A surface crowded with arginine poses a chemical problem: its charges are flexible and well hydrated, so a binder must repay the cost of displacing their water. This site, on a SprT-like domain-containing protein from Ectothiorhodospiraceae, mixes those arginines with histidines and hydrophobic side chains. Every complex here is modelled, and every binding outcome is a prediction rather than a measurement.

Target sequence: MTGVPDPQRRPGAAAPAGCRSGPPPATEAECLERLKAWARADWRALCRQWPALQGLPAPEVVLYRRGSALGRAWLRPHRIGLNAPLIRRPDGWREARDTVAHELAHLAAWTLFRDRGHGAGWQQVMAVLGAPPTRTHALDVSGIPGTQRRWQYRCGCSTHRITTTRHNRIRQGRMRYHCRRCGEALSRDADSG

Starting minibinder, 92 residues: MGYIYPSNLDPNNLEDFADLLEDLLDEYGDMTESAIREFLKIAKKHGIKPEEVIEIFKKVFGNDEEKKFWEEELKAVLKEFEEEEKKKKKKR

A model of the two together, with the target as the first chain:
Amino acid sequence: MTGVPDPQRRPGAAAPAGCRSGPPPATEAECLERLKAWARADWRALCRQWPALQGLPAPEVVLYRRGSALGRAWLRPHRIGLNAPLIRRPDGWREARDTVAHELAHLAAWTLFRDRGHGAGWQQVMAVLGAPPTRTHALDVSGIPGTQRRWQYRCGCSTHRITTTRHNRIRQGRMRYHCRRCGEALSRDADSG
Amino acid sequence: MGYIYPSNLDPNNLEDFADLLEDLLDEYGDMTESAIREFLKIAKKHGIKPEEVIEIFKKVFGNDEEKKFWEEELKAVLKEFEEEEKKKKKKR
């Protein structure tokens, strides 16, 4: 998932794109035009591989500003988006090229295979695009609208890092959350009594 | 990180469901339709009607220029979800 990472922790295996990224363009408009160019090239490559896609227009490409996800795919309007605050930074820009491919793969996998997630259909499309099937990022999302500090909680089988909104609901007695795997209610790791 | 689920949601408090939707959108990341579908499953279980689903989305996105990116997706997914639920009731 492209959730909010702890700044002190990093997912393994997510390597930067190296020198092919360069610094981000100076303006959002220039960033968007570069993303659109990448999307057009990738979509043409997918249409060469799967002629069934040739009846669809080039995907719409937009910028959005909220949340910790680096990209999103809106399957039904045939649209992808990238997180402007994140890609405007050099570290986020280094991920942008692969993120475009990642989100386009969702559009193609939905069209070809009705795959809504990161299943076998999506993985096939990623292989054609030559993009790593990485599903998380290690970027610092501090200060991005719609992101929250995370708090460590436990159940009987694992630990969970939950949002401040959920944390406050638990502390106020307004809500309980349960692990889908073990069914146990979450308790604060530091206050596990 | 494993998935979690809330208990004691109040079907008369649509703010609980707006908060739930935001949590699911964050948790599911770029899997936009999967988040919407999980939300709809939980909402239906609690008796939230389709028109109330629309109100909940407005609470989450109503002042954001990004609302337009979500509306078309939501309408299509909600329509399909409702049709699928009707088929489950008509198993003949």
């Amino acid at each position: 998932m492209t959730g909010v990472p702890d700044p002190q922790r990093r997912p393994g295996a997510a390597a930067p794109a190296g020198c092919r990224s360069g610094p981000p363009p100076a303006t959002e408009a220039e960033c968007l035009e570069r993303l659109k160019a990448w999307a057009r090239a990738d979509w043409r490559a997918l249409c060469r591989q799967w002629p069934a896609l040739q009846g669809l227009p080039a995907p719409e490409v937009v910028l959005y500003r909220r949340g910790s996800a680096l990209g999103r795919a809106w399957l039904r309007p045939h649209r992808i988006g990238l997180n402007a605050p994140l890609i405007r930074r050099p570290d986020g820009w280094r991920e942008a090229r692969d993120t475009v491919a990642h989100e386009l793969a969702h559009l193609a996998a939905w069209t070809l295979f009705r795959d809504r997630g990161h299943g076998a259909g999506w993985q096939q499309v990623m292989a054609v695009l030559g993009a790593p099937p990485t599903r998380t990022h290690a970027l610092d999302v501090s200060g991005i609208p719609g992101t929250q500090r995370r708090w460590q909680y436990r159940c009987g089988c694992s630990t969970h890092r939950i949002t401040t909104t959920r944390h406050n609901r638990i502390r106020q007695g307004r809500m309980r959350y349960h692990c889908r795997r073990c069914g146990e209610a979450l308790s604060r790791d530091a206050d596990s009594g | 990180m494993g998935y979690i689920y809330p208990s004691n949601l109040d079907p008369n408090n649509l703010e609980d469901f707006a908060d739930l939707l935001e949590d699911l959108l964050d948790e599911y990341g770029d899997m936009t339709e999967s988040a919407i579908r999980e939300f709809l499953k939980i909402a239906k279980k609690h008796g939230i009607k389709p028109e109330e689903v629309i109100e909940i989305f407005k609470k989450v996105f109503g002042n954001d220029e990004e609302k337009k990116f979500w509306e078309e997706e939501l309408k299509a997914v909600l329509k399909e979800f409702e049709e699928e639920e009707k088929k489950k009731k008509k198993k003949r």

## Round 1: S34F

The S34F variant is predicted to bind far less strongly than the running best, here the starting design. Binder Ser34 only grazes target Arg116, and with phenylalanine the binder cannot be placed reliably. The ring may need more room than this part of helix 2 offers.

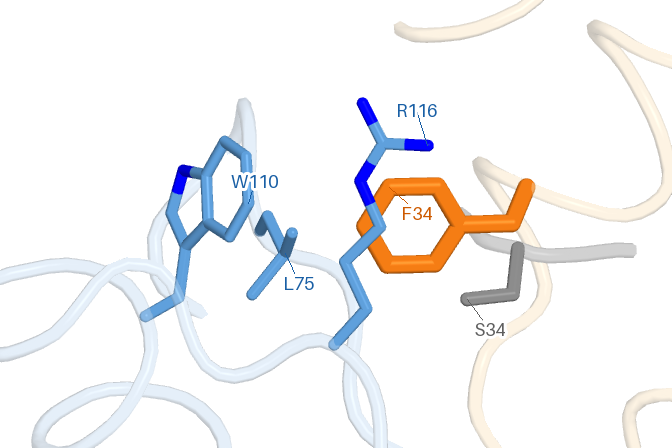
S34F near target Leu75, Trp110 and Arg116, with the old side chain gray, the new one orange and target residues blue. Each close-up shows one of several predicted models, with close polar atoms joined by dashes; only those that persist from model to model count as bonds in the text.

## Round 2: I4Q/Y28F/E33Q

I4Q/Y28F/E33Q makes predicted binding weaker. Binder Gln4 adds hydrogen bonds to target His160 and Arg166 but loses isoleucine's packing against Tyr177 and His178. Binder Gln33 trades salt bridges with target Arg76 and Arg116 for a hydrogen bond to Arg116 and contact with Leu75. Position 28 has no lasting contact either way. Lost hydrophobic packing and lost charge are both plausible costs.

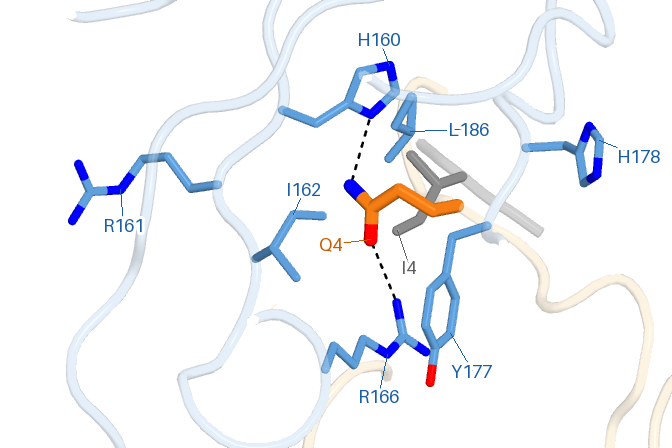
I4Q among target His160, Ile162, Arg166, Tyr177 and Leu186.

## Round 3: I4M/N8T/D30Y

Against the running best, I4M/N8T/D30Y likely loses heavily on binding. No dependable complex emerges. Besides altering Ile4, the mutations remove binder Asn8, which hydrogen-bonds to the target backbone at Arg174 and Arg176, and binder Asp30, which bonds to target His102, His106 and His118. Tyrosine may crowd those histidines, but its effect is not isolated.

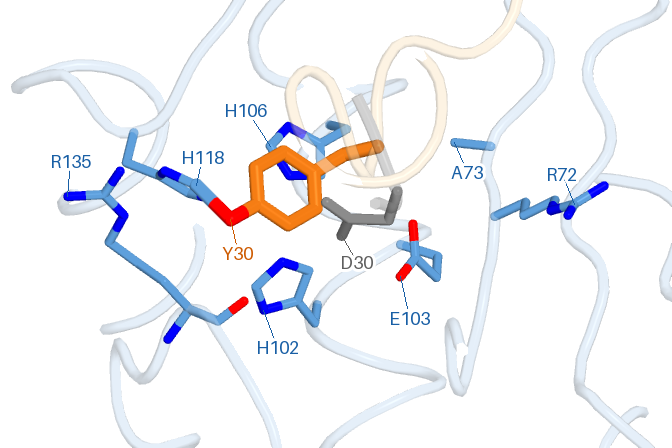
D30Y beside target His102, Glu103, His106 and His118.

## Round 4: E72L

E72L seems to leave predicted affinity intact, and is not carried forward. Glutamate and leucine both rest against target Pro77, suggesting that this contact needs only the side chain's carbon atoms.

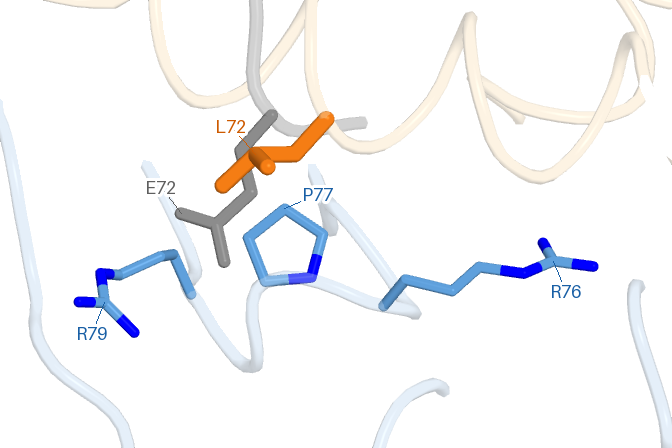
E72L with target Arg76, Pro77 and Arg79.

## Round 5: S34N/F69R/E84H

The S34N/F69R/E84H variant is predicted to bind much less strongly than the running best. Its placement is too uncertain to read new contacts. Binder Ser34 and Glu84 only brush target Arg116, whereas Phe69 lies against target Val62, Trp74 and Arg79. Arginine there would put like charges together on a partly hydrophobic patch, though the other mutations may contribute.

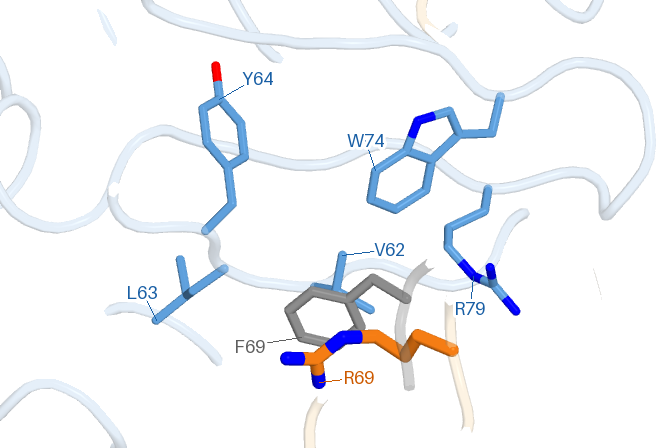
F69R with target Val62, Trp74 and Arg79.

## Round 6: Y3K/M31E/E73D

Y3K/M31E/E73D weakens computed binding. Binder Lys3 keeps the backbone hydrogen bond with target Arg180 but loses tyrosine's packing. Binder Glu31 gives up target Gly117 and pairs with Arg135. The shorter Asp73 pairs with target Arg76 but no longer bonds to the backbone of Leu75. The new salt bridges apparently fail to cover the losses.

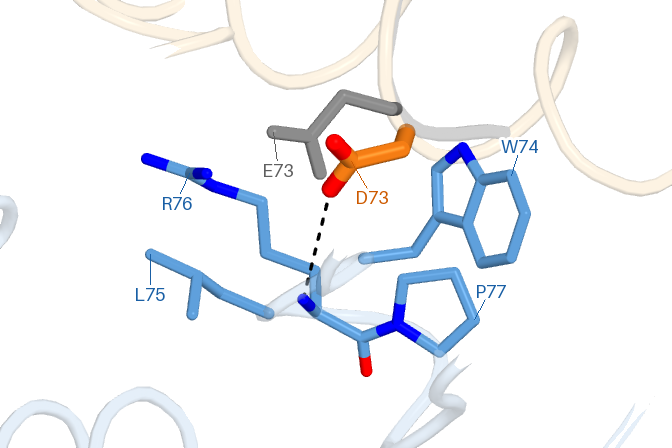
E73D beside target Trp74, Leu75, Arg76 and Pro77.

## Round 7: E66I/W70L/E84R

Against the running best, E66I/W70L/E84R is expected to lose on binding by a wide margin. Binder Ile66 gains target Trp74 but cannot make glutamate's hydrogen bond to the Arg65 backbone. Binder Leu70 keeps target Trp74 and loses Arg72, while binder Arg84 finds no stable partner. Packing around target Arg76 also thins, so the cost may be spread across several sites.

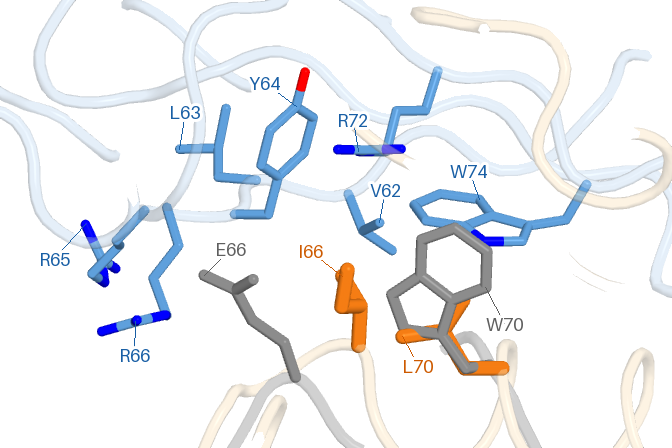
E66I/W70L with target Tyr64, Arg65, Arg72 and Trp74.

## Round 8: V77D

V77D seems to diminish predicted affinity sharply. Binder Val77 leans on target Arg76, yet an acid here yields no trustworthy complex. Aspartate is a poor helix former and costly to bury, so it may unsettle helix 4 despite the nearby positive charge.

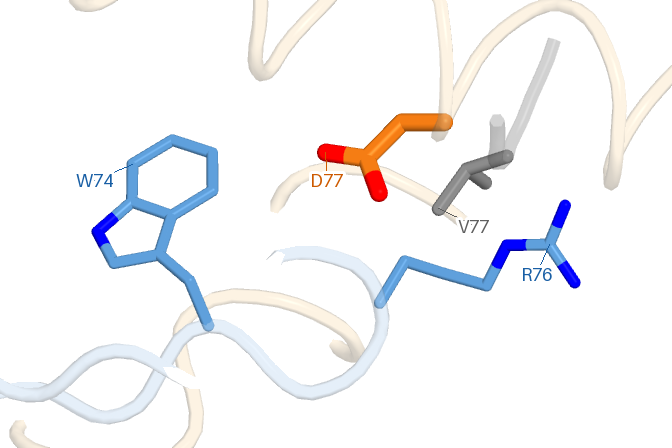
V77D near target Trp74 and Arg76.

## Round 9: D26E/E33D/F69L

The D26E/E33D/F69L variant is predicted to bind more strongly than the running best, and replaces it. The longer binder Glu26 drops a salt bridge with target Arg150 but bonds to the backbone of Ser68 as well as its side chain. Binder Asp33 keeps the bridges to target Arg76 and Arg116 and adds packing against Leu75.

Binder Leu69 covers the same patch as phenylalanine and adds a backbone hydrogen bond to target Trp74, while binder Glu73 gains a bridge to target Arg76. Keeping the chemistry while adjusting size may improve the fit, but no single mutation can be credited.

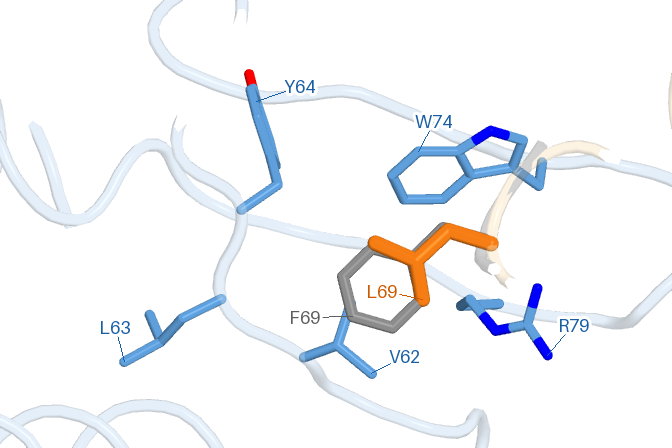
F69L against target Val62, Trp74 and Arg79.

## Round 10: A76Y

A76Y makes modelled binding weaker. Tyrosine keeps alanine's contact with target Arg76 and reaches Pro77, but binder Leu69 loses its backbone hydrogen bonds and Glu73 its bond to target Leu75. The extra bulk may nudge helix 4 out of place.

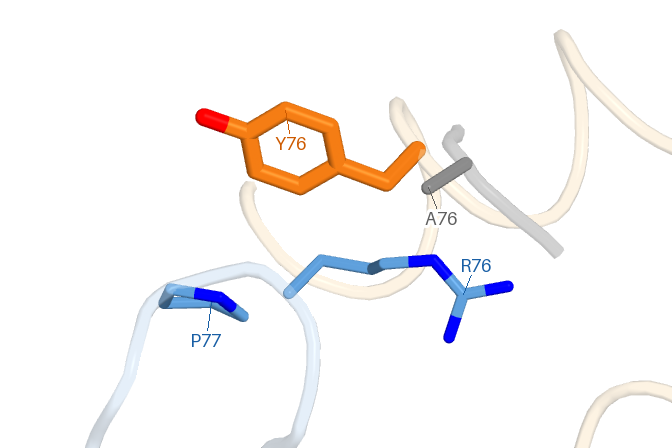
A76Y beside target Arg76 and Pro77.

## Round 11: W70L

Against the running best, W70L likely loses on binding. As in round 7, leucine touches only target Trp74, where tryptophan also spans Arg72. Binder Gly29 loses its backbone bond to that arginine too. With the mutation now isolated, the broad indole ring looks useful in itself.

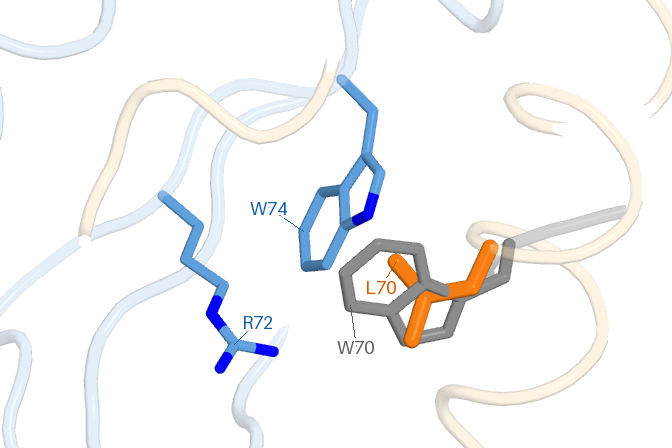
W70L with target Arg72 and Trp74.

## Round 12: D33E/E38S/A76F

D33E/E38S/A76F seems to lower computed affinity. Binder Glu33 retains its salt bridges but leaves target Leu75, and Ser38 forfeits the bridge to target Arg180. Binder Phe76 still meets target Arg76, with binder Leu69 losing backbone bonds as in round 10. Any of the three could contribute.

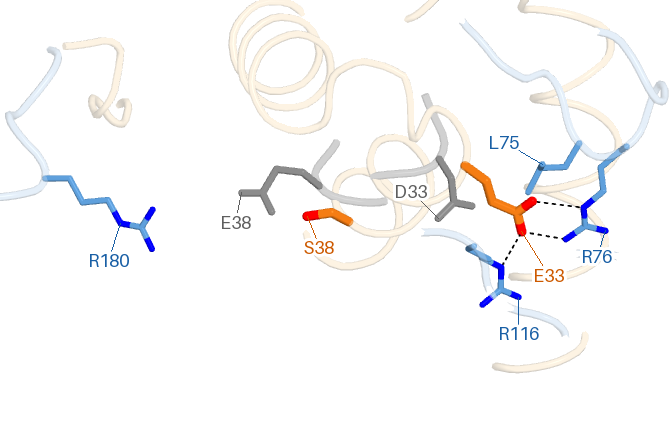
D33E/E38S with target Leu75, Arg76, Arg116 and Arg180.

## Round 13: E22D/E72M/E73Y

The E22D/E72M/E73Y variant is expected to bind far less strongly than the running best. Binder position 22 stays peripheral, and Met72 slips off target Pro77. Binder Tyr73 preserves much of glutamate's packing but loses its salt bridge to target Arg76 and its bonds to the Leu75 and Arg76 backbone, plausibly the main cost.

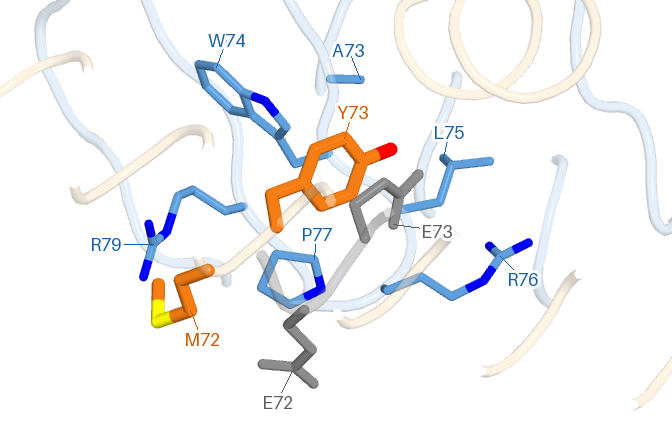
E72M/E73Y near target Trp74, Leu75, Arg76, Pro77 and Arg79.

## Round 14: P6A

P6A makes predicted binding little different, so proline stays. Both residues sit against target Met175 and Tyr177, suggesting that a small nonpolar side chain suffices on this part of the binder's strand.

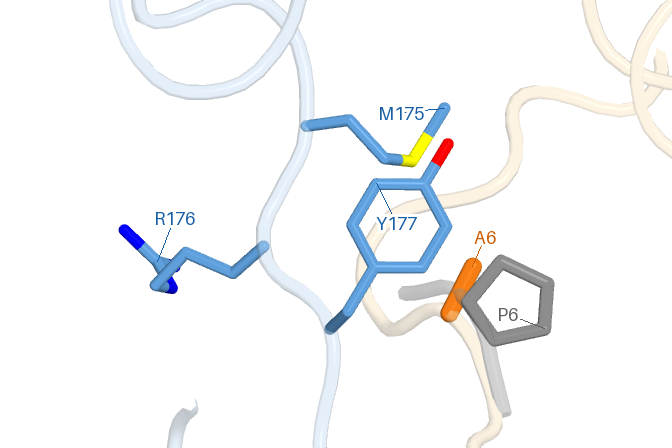
P6A beside target Met175, Arg176 and Tyr177.

## Round 15: E73V

Against the running best, E73V is predicted to lose badly on binding. Valine retains only target Trp74, abandoning Leu75, Arg76 and Pro77, and binder Asp33 also loses target Arg116. This lone mutation supports the inference that glutamate's reach and carboxylate anchor helix 4 to the target loop.

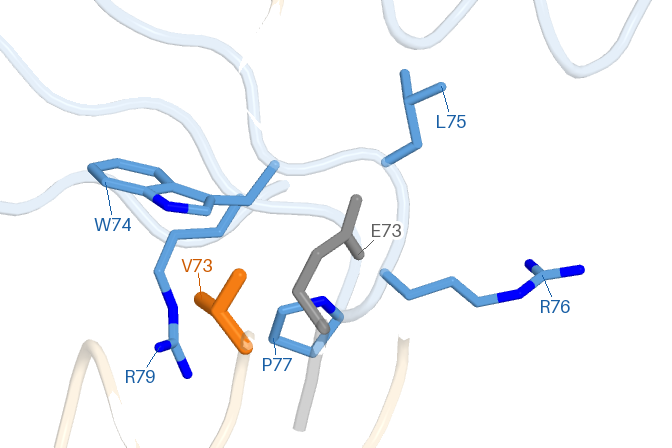
E73V with target Trp74, Leu75, Arg76 and Pro77.

## Round 16: R37T

R37T seems to diminish modelled affinity. Binder Arg37 sits near the like charges of target Arg76 and Arg116 while packing against the latter. Threonine removes that repulsion and hydrogen-bonds to Arg116, but loses the packing. That contact, or arginine's greater helix propensity, may outweigh the charge penalty.

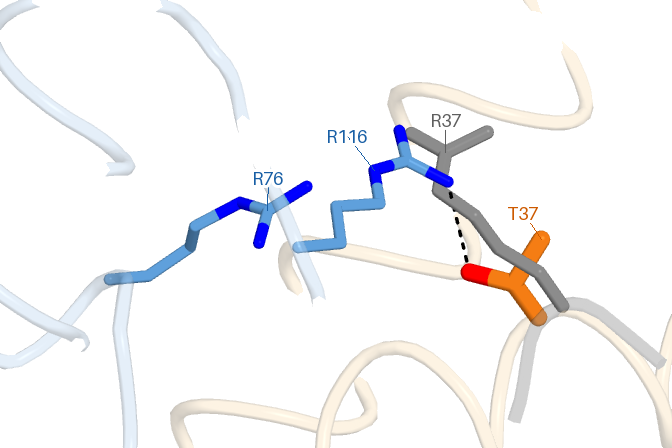
R37T near target Arg76 and Arg116.

## Round 17: L25V

The L25V variant is predicted to bind more strongly than the running best, and is carried forward. Both side chains merely skim target Arg72, so direct contacts do not explain the gain. Binder Asp30 gains a backbone bond with target Ala73, and Thr32 settles against target Arg72 and Trp74, although hydrogen bonds to target Arg72 and His102 disappear. The smaller residue in helix 1 may let the following loop reseat.

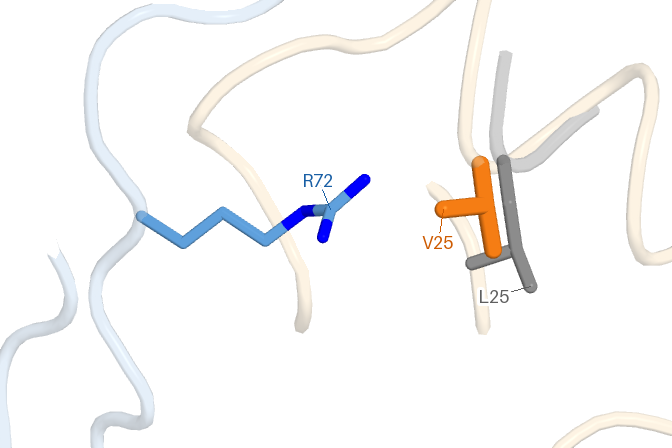
L25V beside target Arg72.

## Round 18: E80I

E80I makes predicted binding much weaker. Binder Glu80 forms a salt bridge with target Arg76, which isoleucine hardly reaches. That charge pair probably helps secure this stretch of helix 4.

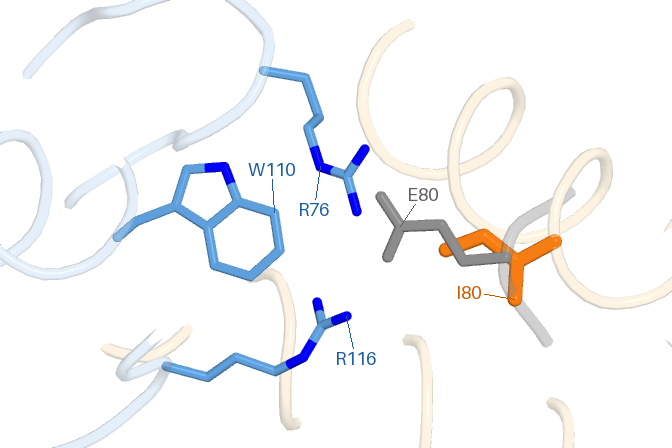
E80I with target Arg76, Trp110 and Arg116.

## The resulting design

The overall best is L25V/D26E/E33D/F69L, with a confidently modelled interface and far better predicted binding than the start.

Final sequence: MGYIYPSNLDPNNLEDFADLLEDLVEEYGDMTDSAIREFLKIAKKHGIKPEEVIEIFKKVFGNDEEKKLWEEELKAVLKEFEEEEKKKKKKR

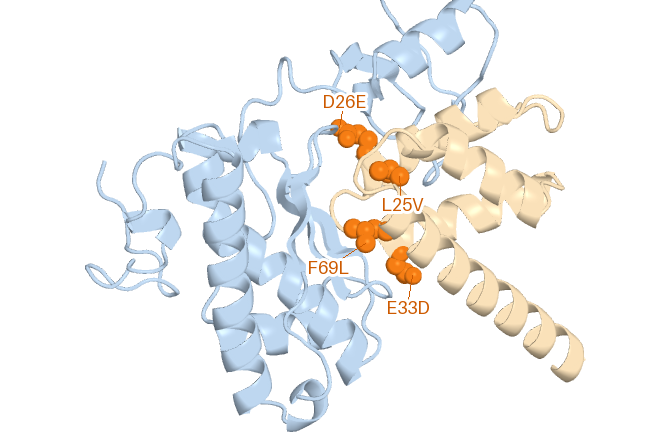
The final complex, with the target pale blue, the binder pale orange and the L25V/D26E/E33D/F69L side chains as orange spheres.

The predictions favor precisely placed acids around target Arg76. Binder Glu73 and Glu80 have the clearest support, with Asp33 also reaching target Arg116. Around target Trp74, they favor a broad aromatic at binder position 70 and a hydrophobic residue at 69. Binder Leu69, Glu26 and Asp33 are supported as a set, while valine at 25 helps on its own.

The modelled interface also rests on backbone pairing along binder residues 3 to 7, hydrophobic Ile4, and Asp30 beside target His106. Binder Asp16, Asp19, Asp23 and Glu38 pair with further target arginines, though none is tested alone. Binder positions 6 and 72 tolerate alanine and leucine, respectively.

The predictions argue against large rings at binder positions 34 and 76, aspartate at 77, threonine in place of Arg37, and hydrophobic replacements at 73 or 80. Even on this arginine-rich surface, they favor a charge only where its length and surroundings fit.